Editing a minibinder against an Activator of Hsp90 ATPase homologue

The target was the Activator of Hsp90 ATPase homologue 1/2-like C-terminal domain-containing protein from Phaeocystidibacter marisrubri.

Target sequence: MEFTIETKLPASPDDVFDAWLSSEKHSAMTGSPAHVSAEVGGRFHAWNQYISGTNLEIDRKTRILQAWRTTDFKQKTEDSLVEITFQKSGEGCLVTIHHSHLSSDGAKYKKGWEDYYFDPMERYFLSL

Starting binder sequence: MKKEELSREQRKRILANQAYNHYKFVKDLREEGKNLSEEEYEKIYEGFAEAFFAYADEEDREAFERAYEKNGLSEEFFEELLEEL

Computed backbone of the complex, before any changes:
């Protein structure tokens, strides 16, 4: 299954993109440890090991494609795909997440992105 | 275009946001009736503490410790911590 969600954040696309690939800022936004490589082929963990995966493609400041899984994935289940784009929208950033290659129970991640990423990210950038 | 270092007030707002994120997370789990093990709950707490203490000054650490000692791992811990931040 797959879905697309989006939000507007009160920060530049460059800043949001950089924060996504920064271990320190990613951790600060969520309130949970993240360890993120900024390199193609690099690994990441977020939400204290709950989320993990691999950076597959990185288009500077505009787009990231990640192989993505959680500890809820069964051992034999292939990683899902998360495509994140960052577009200027007024004085802020339109962040779009296209999450694909999910099992039929993957609909739960739609609310998870909103509650545990978009909302925290908005609060983080408003706090700066 | 260099970013400024975080001010004390910016840092405290970030700490409050982090505490709120975990307050909401724990509350949502309870409302959904999810059966997490004690070990899973402790991991959530440890992750929060690690991220919090990375930004906390001495006063923030003391507030955290008081809230935890009084309330344990609970919604009341996060509520009290949020009031002190």
């Amino acid at each position: 299954m797959e879905f697309t969600i989006e939000t507007k954040l009160p920060a530049s696309p460059d800043d949001v993109f950089d924060a996504w690939l920064s271990s320190e800022k990613h951790s600060a936004m969520t309130g949970s440890p993240a360890h993120v490589s900024a390199e193609v082929g690099g690994r990441f963990h977020a939400w204290n090991q709950y989320i993990s995966g691999t950076n597959l493609e990185i288009d500077r400041k505009t787009r990231i494609l990640q192989a993505w899984r959680t500890t809820d994935f069964k051992q034999k289940t292939e990683d899902s795909l998360v495509e994140i784009t960052f577009q200027k929208s007024g004085e802020g950033c339109l962040v779009t997440i296209h999450h694909s290659h999910l099992s039929s129970d993957g609909a739960k991640y739609k609310k998870g992105w909103e509650d545990y990423y978009f909302d925290p990210m908005e609060r983080y950038f408003l706090s700066l | 275009m260099k970013k400024e270092e975080l001010s004390r007030e910016q840092r405290k707002r970030i700490l409050a946001n982090q505490a709120y994120n975990h307050y909401k997370f724990v509350k949502d789990l309870r409302e959904e009736g999810k059966n997490l093990s004690e070990e899973e709950y402790e991991k959530i707490y440890e992750g929060f503490a690690e991220a919090f203490f990375a930004y906390a000054d001495e006063e923030d650490r003391e507030a955290f410790e008081r809230a935890y000692e009084k309330n344990g791992l609970s919604e009341e811990f996060f509520e009290e911590l949020l009031e002190e931040l």

All structures and binding effects described here were predicted by computation, and none was measured.

Round 1. The edits R13Y+F48L were made in the starting binder, the first parent. R13, in helix 1, had hydrogen-bonded to the backbone of target S127, while F48, in helix 2, had grazed target G31. Introduced together, the edits were a large setback for predicted binding. The binder could no longer be placed reliably on the target, so neither edit could be singled out, and both were dropped.

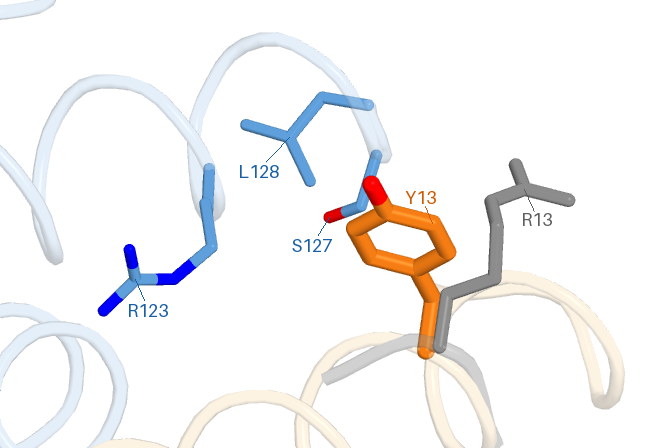
R13Y is shown near target R123, S127 and L128, with the old side chain gray, the new one orange and target residues blue. Each close-up shows one of several predicted models, with close polar atoms joined by dashes; only those that persist from model to model count as bonds in the text.

Round 2. A51V enlarged a helix 2 alanine that had rested against G31 and S32 in a target loop. Upon this edit, the complex was predicted to form more readily. Valine kept those contacts and added target S27 and P33, although binder H22 lost touch with target W47. The extra methyl groups probably filled spare room over the loop. This design became the parent.

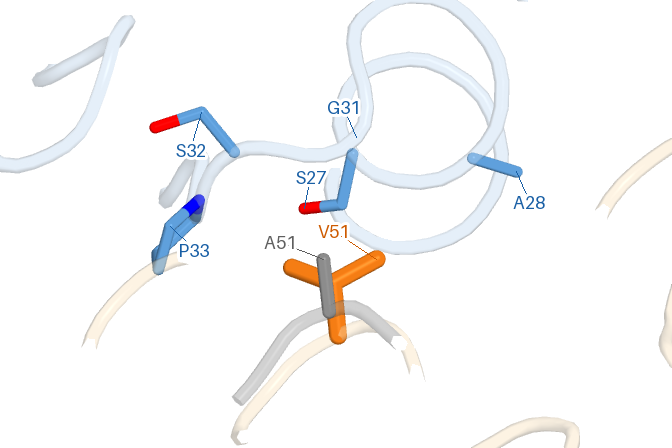
A51V is shown with target S27, G31, S32 and P33.

Round 3. M1Y+R13Y replaced the binder's first residue, which had brushed target K25, Y124 and L128, and the arginine bonded to the backbone of target S127. The predicted consequence was that binding worsened. Y1 lay against target L128, but Y13 hardly reached target S127, and binder N17 lost its hydrogen bond there. Tyrosine may have been a poor substitute for the long, flexible arginine, though R13Y was never tested alone. The parent stayed.

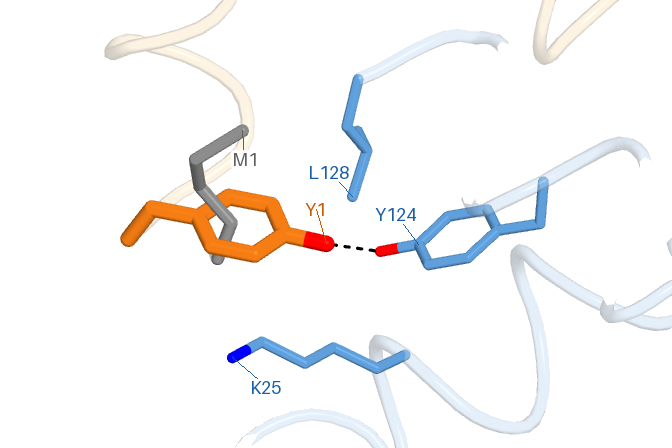
M1Y is shown with target K25, Y124 and L128.

Round 4. N17W replaced a helix 1 asparagine that had hydrogen-bonded to target S127 and the backbone of target R123. In this binder, the edit was roughly neutral for predicted binding. Tryptophan remained against R123 without either bond, so its broad ring perhaps made up for the lost polar contacts. It was not kept.

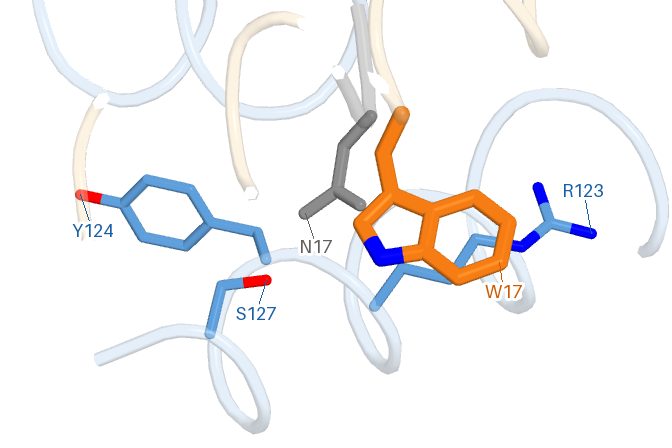
N17W is shown with target R123, Y124 and S127.

Round 5. V51S put a small polar side chain where valine had covered target S27, G31, S32 and P33. With this edit, the modelled complex formed less readily. Serine hydrogen-bonded to the backbone of target G31 but gave up the other neighbours, suggesting that nonpolar coverage was worth more here than the new bond. Valine stayed.

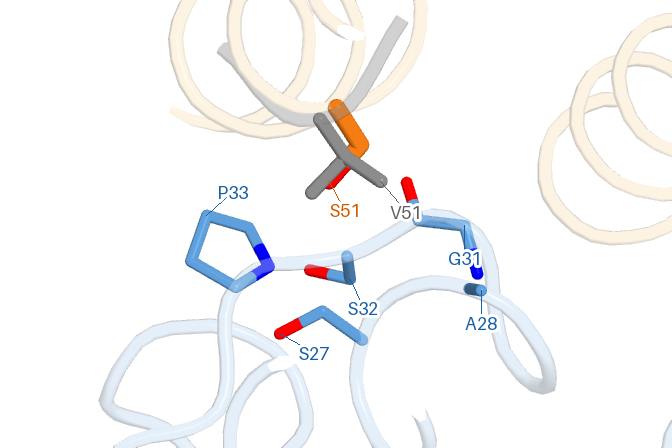
V51S is shown with target S27, G31, S32 and P33.

Round 6. H22F changed a helix 1 histidine that had leaned on target G31 and bonded to its backbone. The computed result was that binding held about level. Phenylalanine only skimmed G31, binder N21 lost its bond to the backbone of target T30, and binder E50 left target P33. The contacts did not explain why these losses cost so little. The parent was retained.

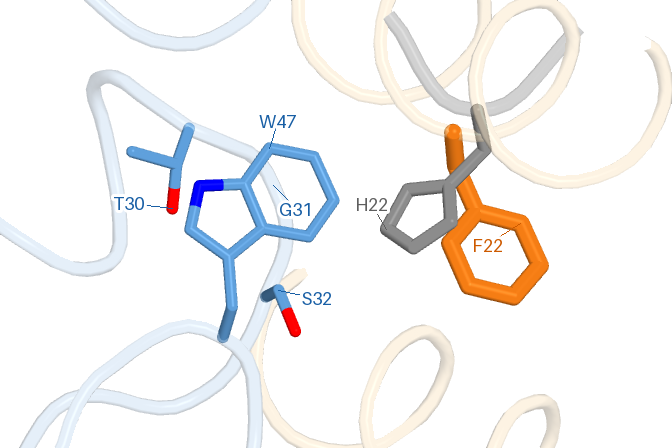
H22F is shown with target T30, G31, S32 and W47.

Round 7. N17S+Q18E altered neighbours in helix 1. N17 had bonded to target R123 and S127, while Q18 had touched target G31 and bonded to the backbone of target A28. Introduced into the parent, the pair was a setback for predicted binding and was discarded. S17 hydrogen-bonded to R123 but not S127, and E18 kept G31 without the A28 bond. Charged glutamate cannot donate a hydrogen bond to a backbone carbonyl and may have sat poorly there, but the edits were not separated.

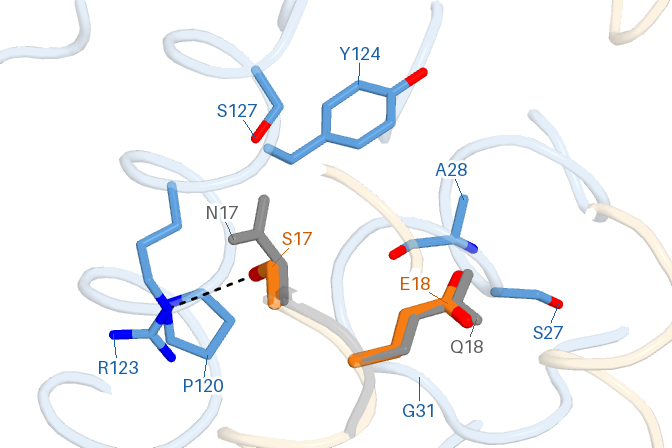
N17S+Q18E is shown with target A28, G31, R123 and S127.

Round 8. E50F replaced a helix 2 glutamate that had lain against target P33. Upon this edit, the complex was predicted to form about as readily. Phenylalanine met the same proline and found no new partner. Aromatic rings often stack well on proline, but this contact seemed to matter little, and the edit was left out.

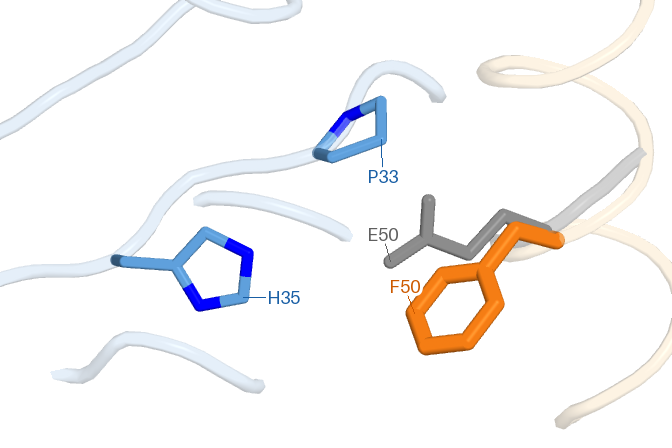
E50F is shown with target P33 and H35.

Round 9. K2S+Y20R changed a lysine in the binder's opening loop, lightly touching target E24 and K25, and a helix 1 tyrosine resting on target R123. As for the consequences, predicted binding held roughly steady. S2 grazed target E24, R20 had no lasting partner, and binder K24 gained a salt bridge to target D115. That bridge may have offset the lost tyrosine contact. Neither edit was carried forward.

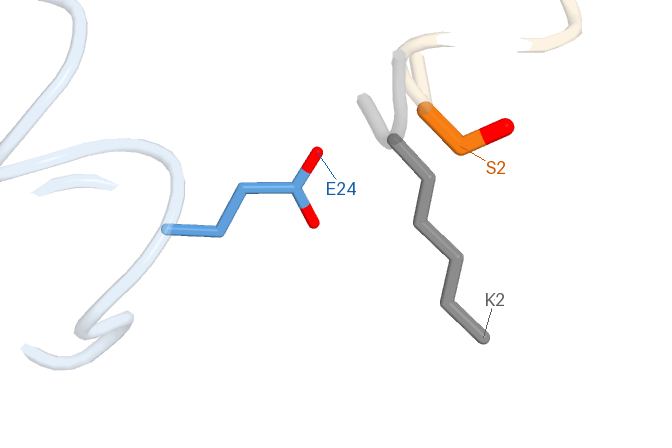
K2S is shown with target E24.

Round 10. N17L+Y20F removed polar groups from binder residues that had both contacted target R123, with N17 also bonding to its backbone and to target S127. In this binder, the pair was a major setback for computed binding. Both new side chains still met R123, but position 17 made no hydrogen bonds. N17W had shed the same bonds harmlessly, so that loss alone did not explain the result. The parent stood.

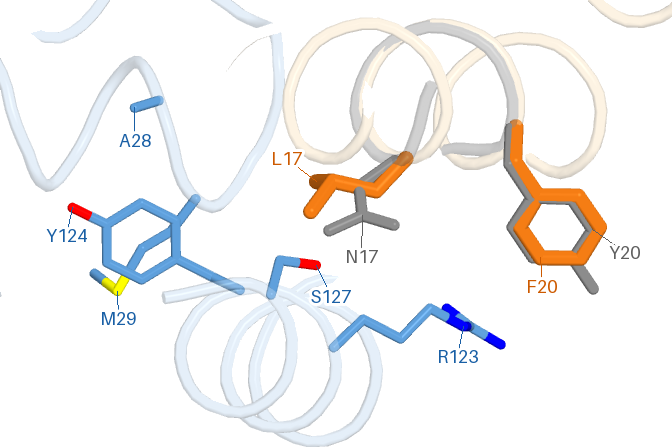
N17L+Y20F is shown with target M29, R123, Y124 and S127.

Round 11. N17K placed a positive charge where asparagine had bonded to target R123 and S127. Upon this edit, the modelled complex formed far less readily. Lysine lay alongside R123 without those bonds, and binder Q18 lost its bond to the backbone of target A28. Repulsion from the arginine was a plausible cause, consistent with the tolerance of uncharged tryptophan. The edit was dropped.

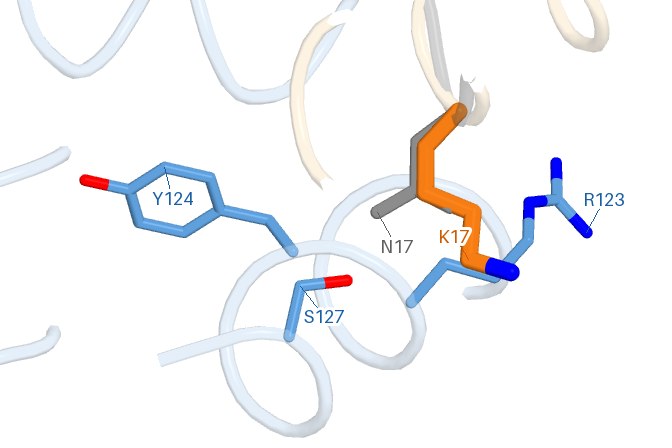
N17K is shown with target R123, Y124 and S127.

Round 12. F25M exchanged a helix 1 ring that had rested on target Y116 for a flexible nonpolar chain. The predicted consequence was that binding improved. Methionine touched both target W47 and Y116, and binder H22 regained contact with W47. The sulfur-bearing chain probably adapted to these aromatic residues better than a rigid ring could. F25M joined A51V in the parent.

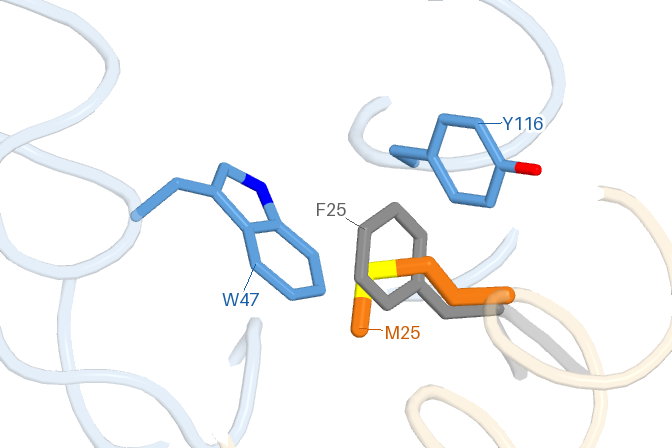
F25M is shown with target W47 and Y116.

Round 13. L6F+Q10L changed a loop leucine that had skimmed target L128 and a helix 1 glutamine that had sat against it. Introduced together, the edits were a large setback for predicted binding and were rejected. F6 remained marginal and L10 contacted target S127 and L128, but binder I14 came away from target Y124. Losing that nonpolar contact may have been costly, though which edit caused it was unclear.

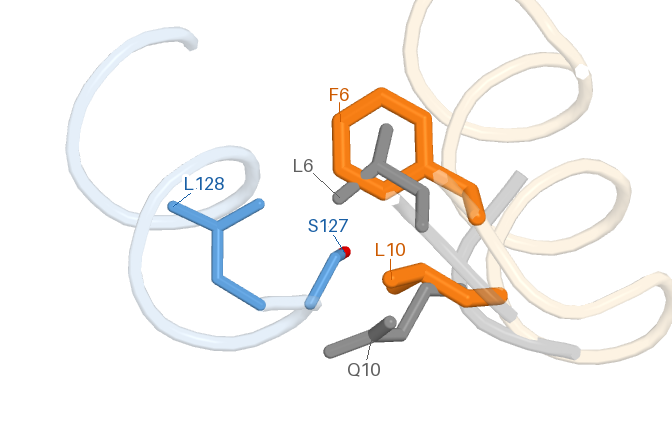
L6F+Q10L is shown with target S127 and L128.

Round 14. Y20R+G47L replaced the tyrosine against target R123 and a helix 2 glycine that had just reached target G31, P33 and N48. With these edits, the complex was predicted to form far less readily. R20 again lacked a stable partner, while L47 pressed against target P33 and N48. Binder N21 gained contact with target T30, but binder Q18 lost its bond to target A28, and binder H22 left target S32 and W47. Since Y20R had been tolerated alongside K2S, crowding by leucine was the likelier, though unproven, cause. The parent was unchanged.

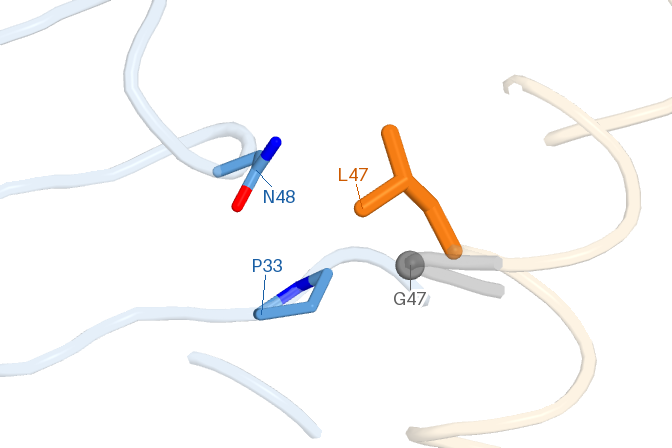
G47L is shown with target P33 and N48.

Round 15. V51L lengthened the side chain covering target S27, G31, S32 and P33. The computed result was that binding worsened sharply. Leucine reached the same residues, but binder Q18 lost its bond to target A28, and binder H22 and E50 parted from target W47 and P33, respectively. Leucine probably propped the surfaces apart, whereas alanine and serine had been too small to fill the space. Valine was retained.

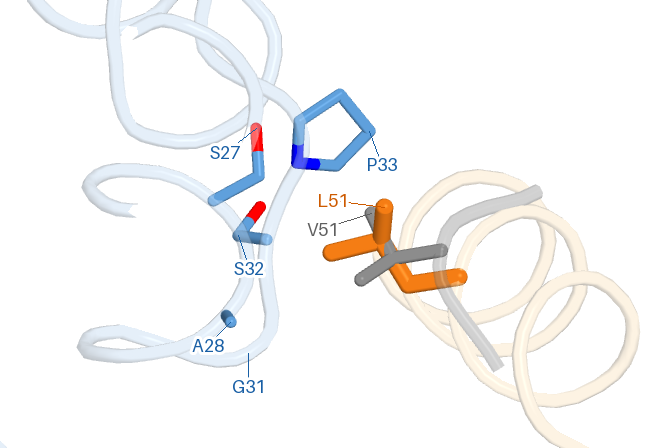
V51L is shown with target S27, A28, G31, S32 and P33.

Round 16. I14T put a smaller, more polar residue in helix 1, where isoleucine had nestled against target Y124. Introduced into the parent, it was a setback for predicted binding and was not kept. Threonine lost Y124 and only brushed target A28, suggesting that nonpolar bulk was needed to reach the tyrosine.

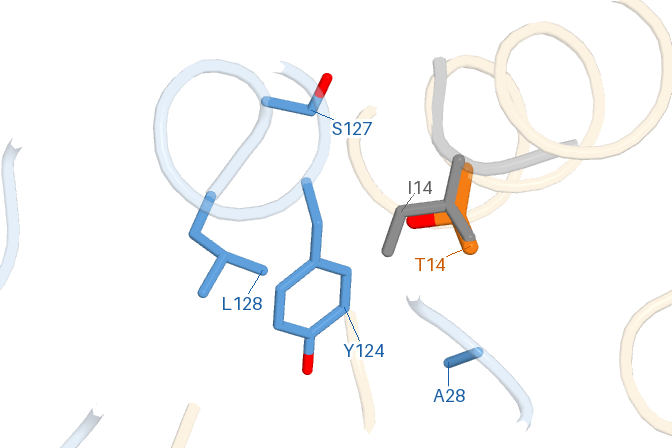
I14T is shown with target A28, Y124, S127 and L128.

Round 17. H22Q+K43E changed the histidine then touching target G31, S32 and W47, and a helix 2 lysine grazing target N48. Upon these edits, the modelled complex formed more readily. Q22 kept G31 and hydrogen-bonded to the backbone of target T30, while E43 stayed marginal. Binder N17 traded its earlier bonds for ones to the backbones of target M29 and P120 and the side chain of target R123, and binder E50 left target P33. The rearranged hydrogen bonds may have explained the gain, but the charge reversal could also have contributed. Both edits entered the parent.

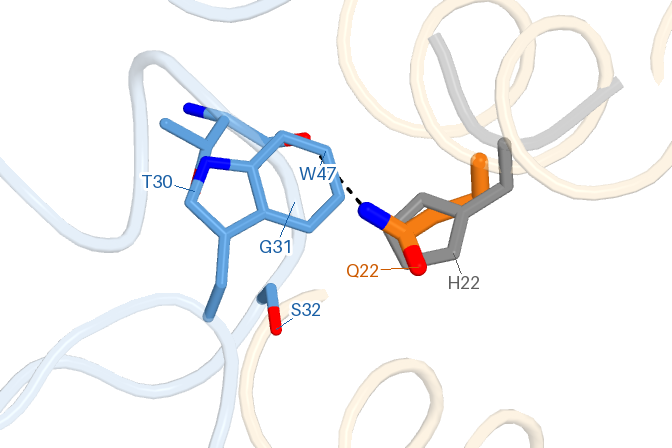
H22Q is shown with target T30, G31, S32 and W47.

Round 18. M1Q+Q18M replaced a methionine in faint contact with target K25 and the glutamine that had touched target A28 and G31 and bonded to the A28 backbone. The predicted consequence was that binding roughly held. Q1 made no persistent contact, M18 kept both neighbours without the bond, and binder N17 reverted to its earlier bonds. The A28 bond thus appeared dispensable when an uncharged chain filled the space. Neither edit was adopted.

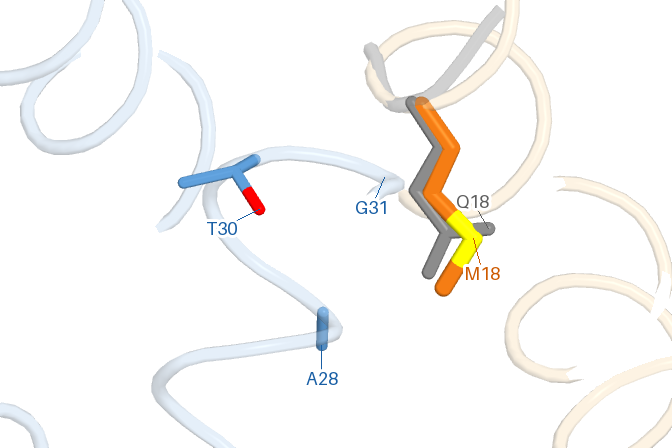
Q18M is shown with target A28, T30 and G31.

The best design carried H22Q+F25M+K43E+A51V. It was predicted to bind far better than the starting binder, with a confidently modelled interface.

Final binder sequence: MKKEELSREQRKRILANQAYNQYKMVKDLREEGKNLSEEEYEEIYEGFAEVFFAYADEEDREAFERAYEKNGLSEEFFEELLEEL

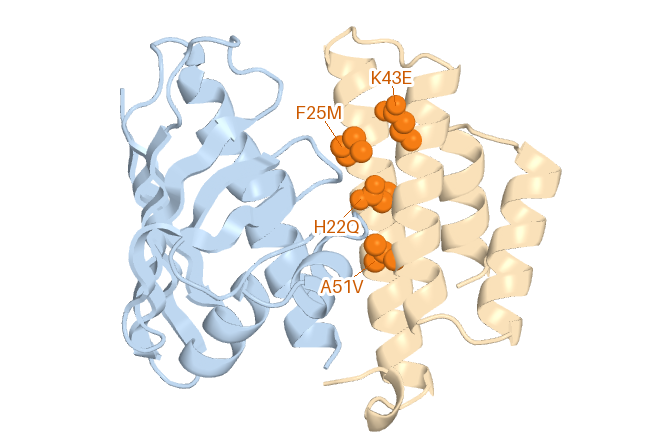
The final complex is shown with the target pale blue, the binder pale orange and the side chains that differ from the start as orange spheres.

Against this target, the predictions favored nonpolar side chains of closely matched size: valine at binder position 51 over target S27 and the G31 to P33 loop, methionine at 25 against target W47 and Y116, and isoleucine at 14 against target Y124. Among these, the neutral amides of binder N17, Q18, N21 and Q22 bonded to the target backbone from A28 to T30, with N17 and N21 also engaging target R123. Binder R13 held target S127, and binder K24 paired with target D115. Binder D28 and Y55 bonded to target Y116 and E24, respectively, but like N21 and K24 they were never varied.

The predictions disfavored shrinking or lengthening binder V51, putting threonine at 14, and placing lysine at 17 beside target R123. Tyrosine at 13, glutamate at 18, leucine at 47, N17L+Y20F and L6F+Q10L also warranted caution, though they were tested only as paired edits. Overall, the models favored filling the space along the target loop without displacing neighbouring contacts.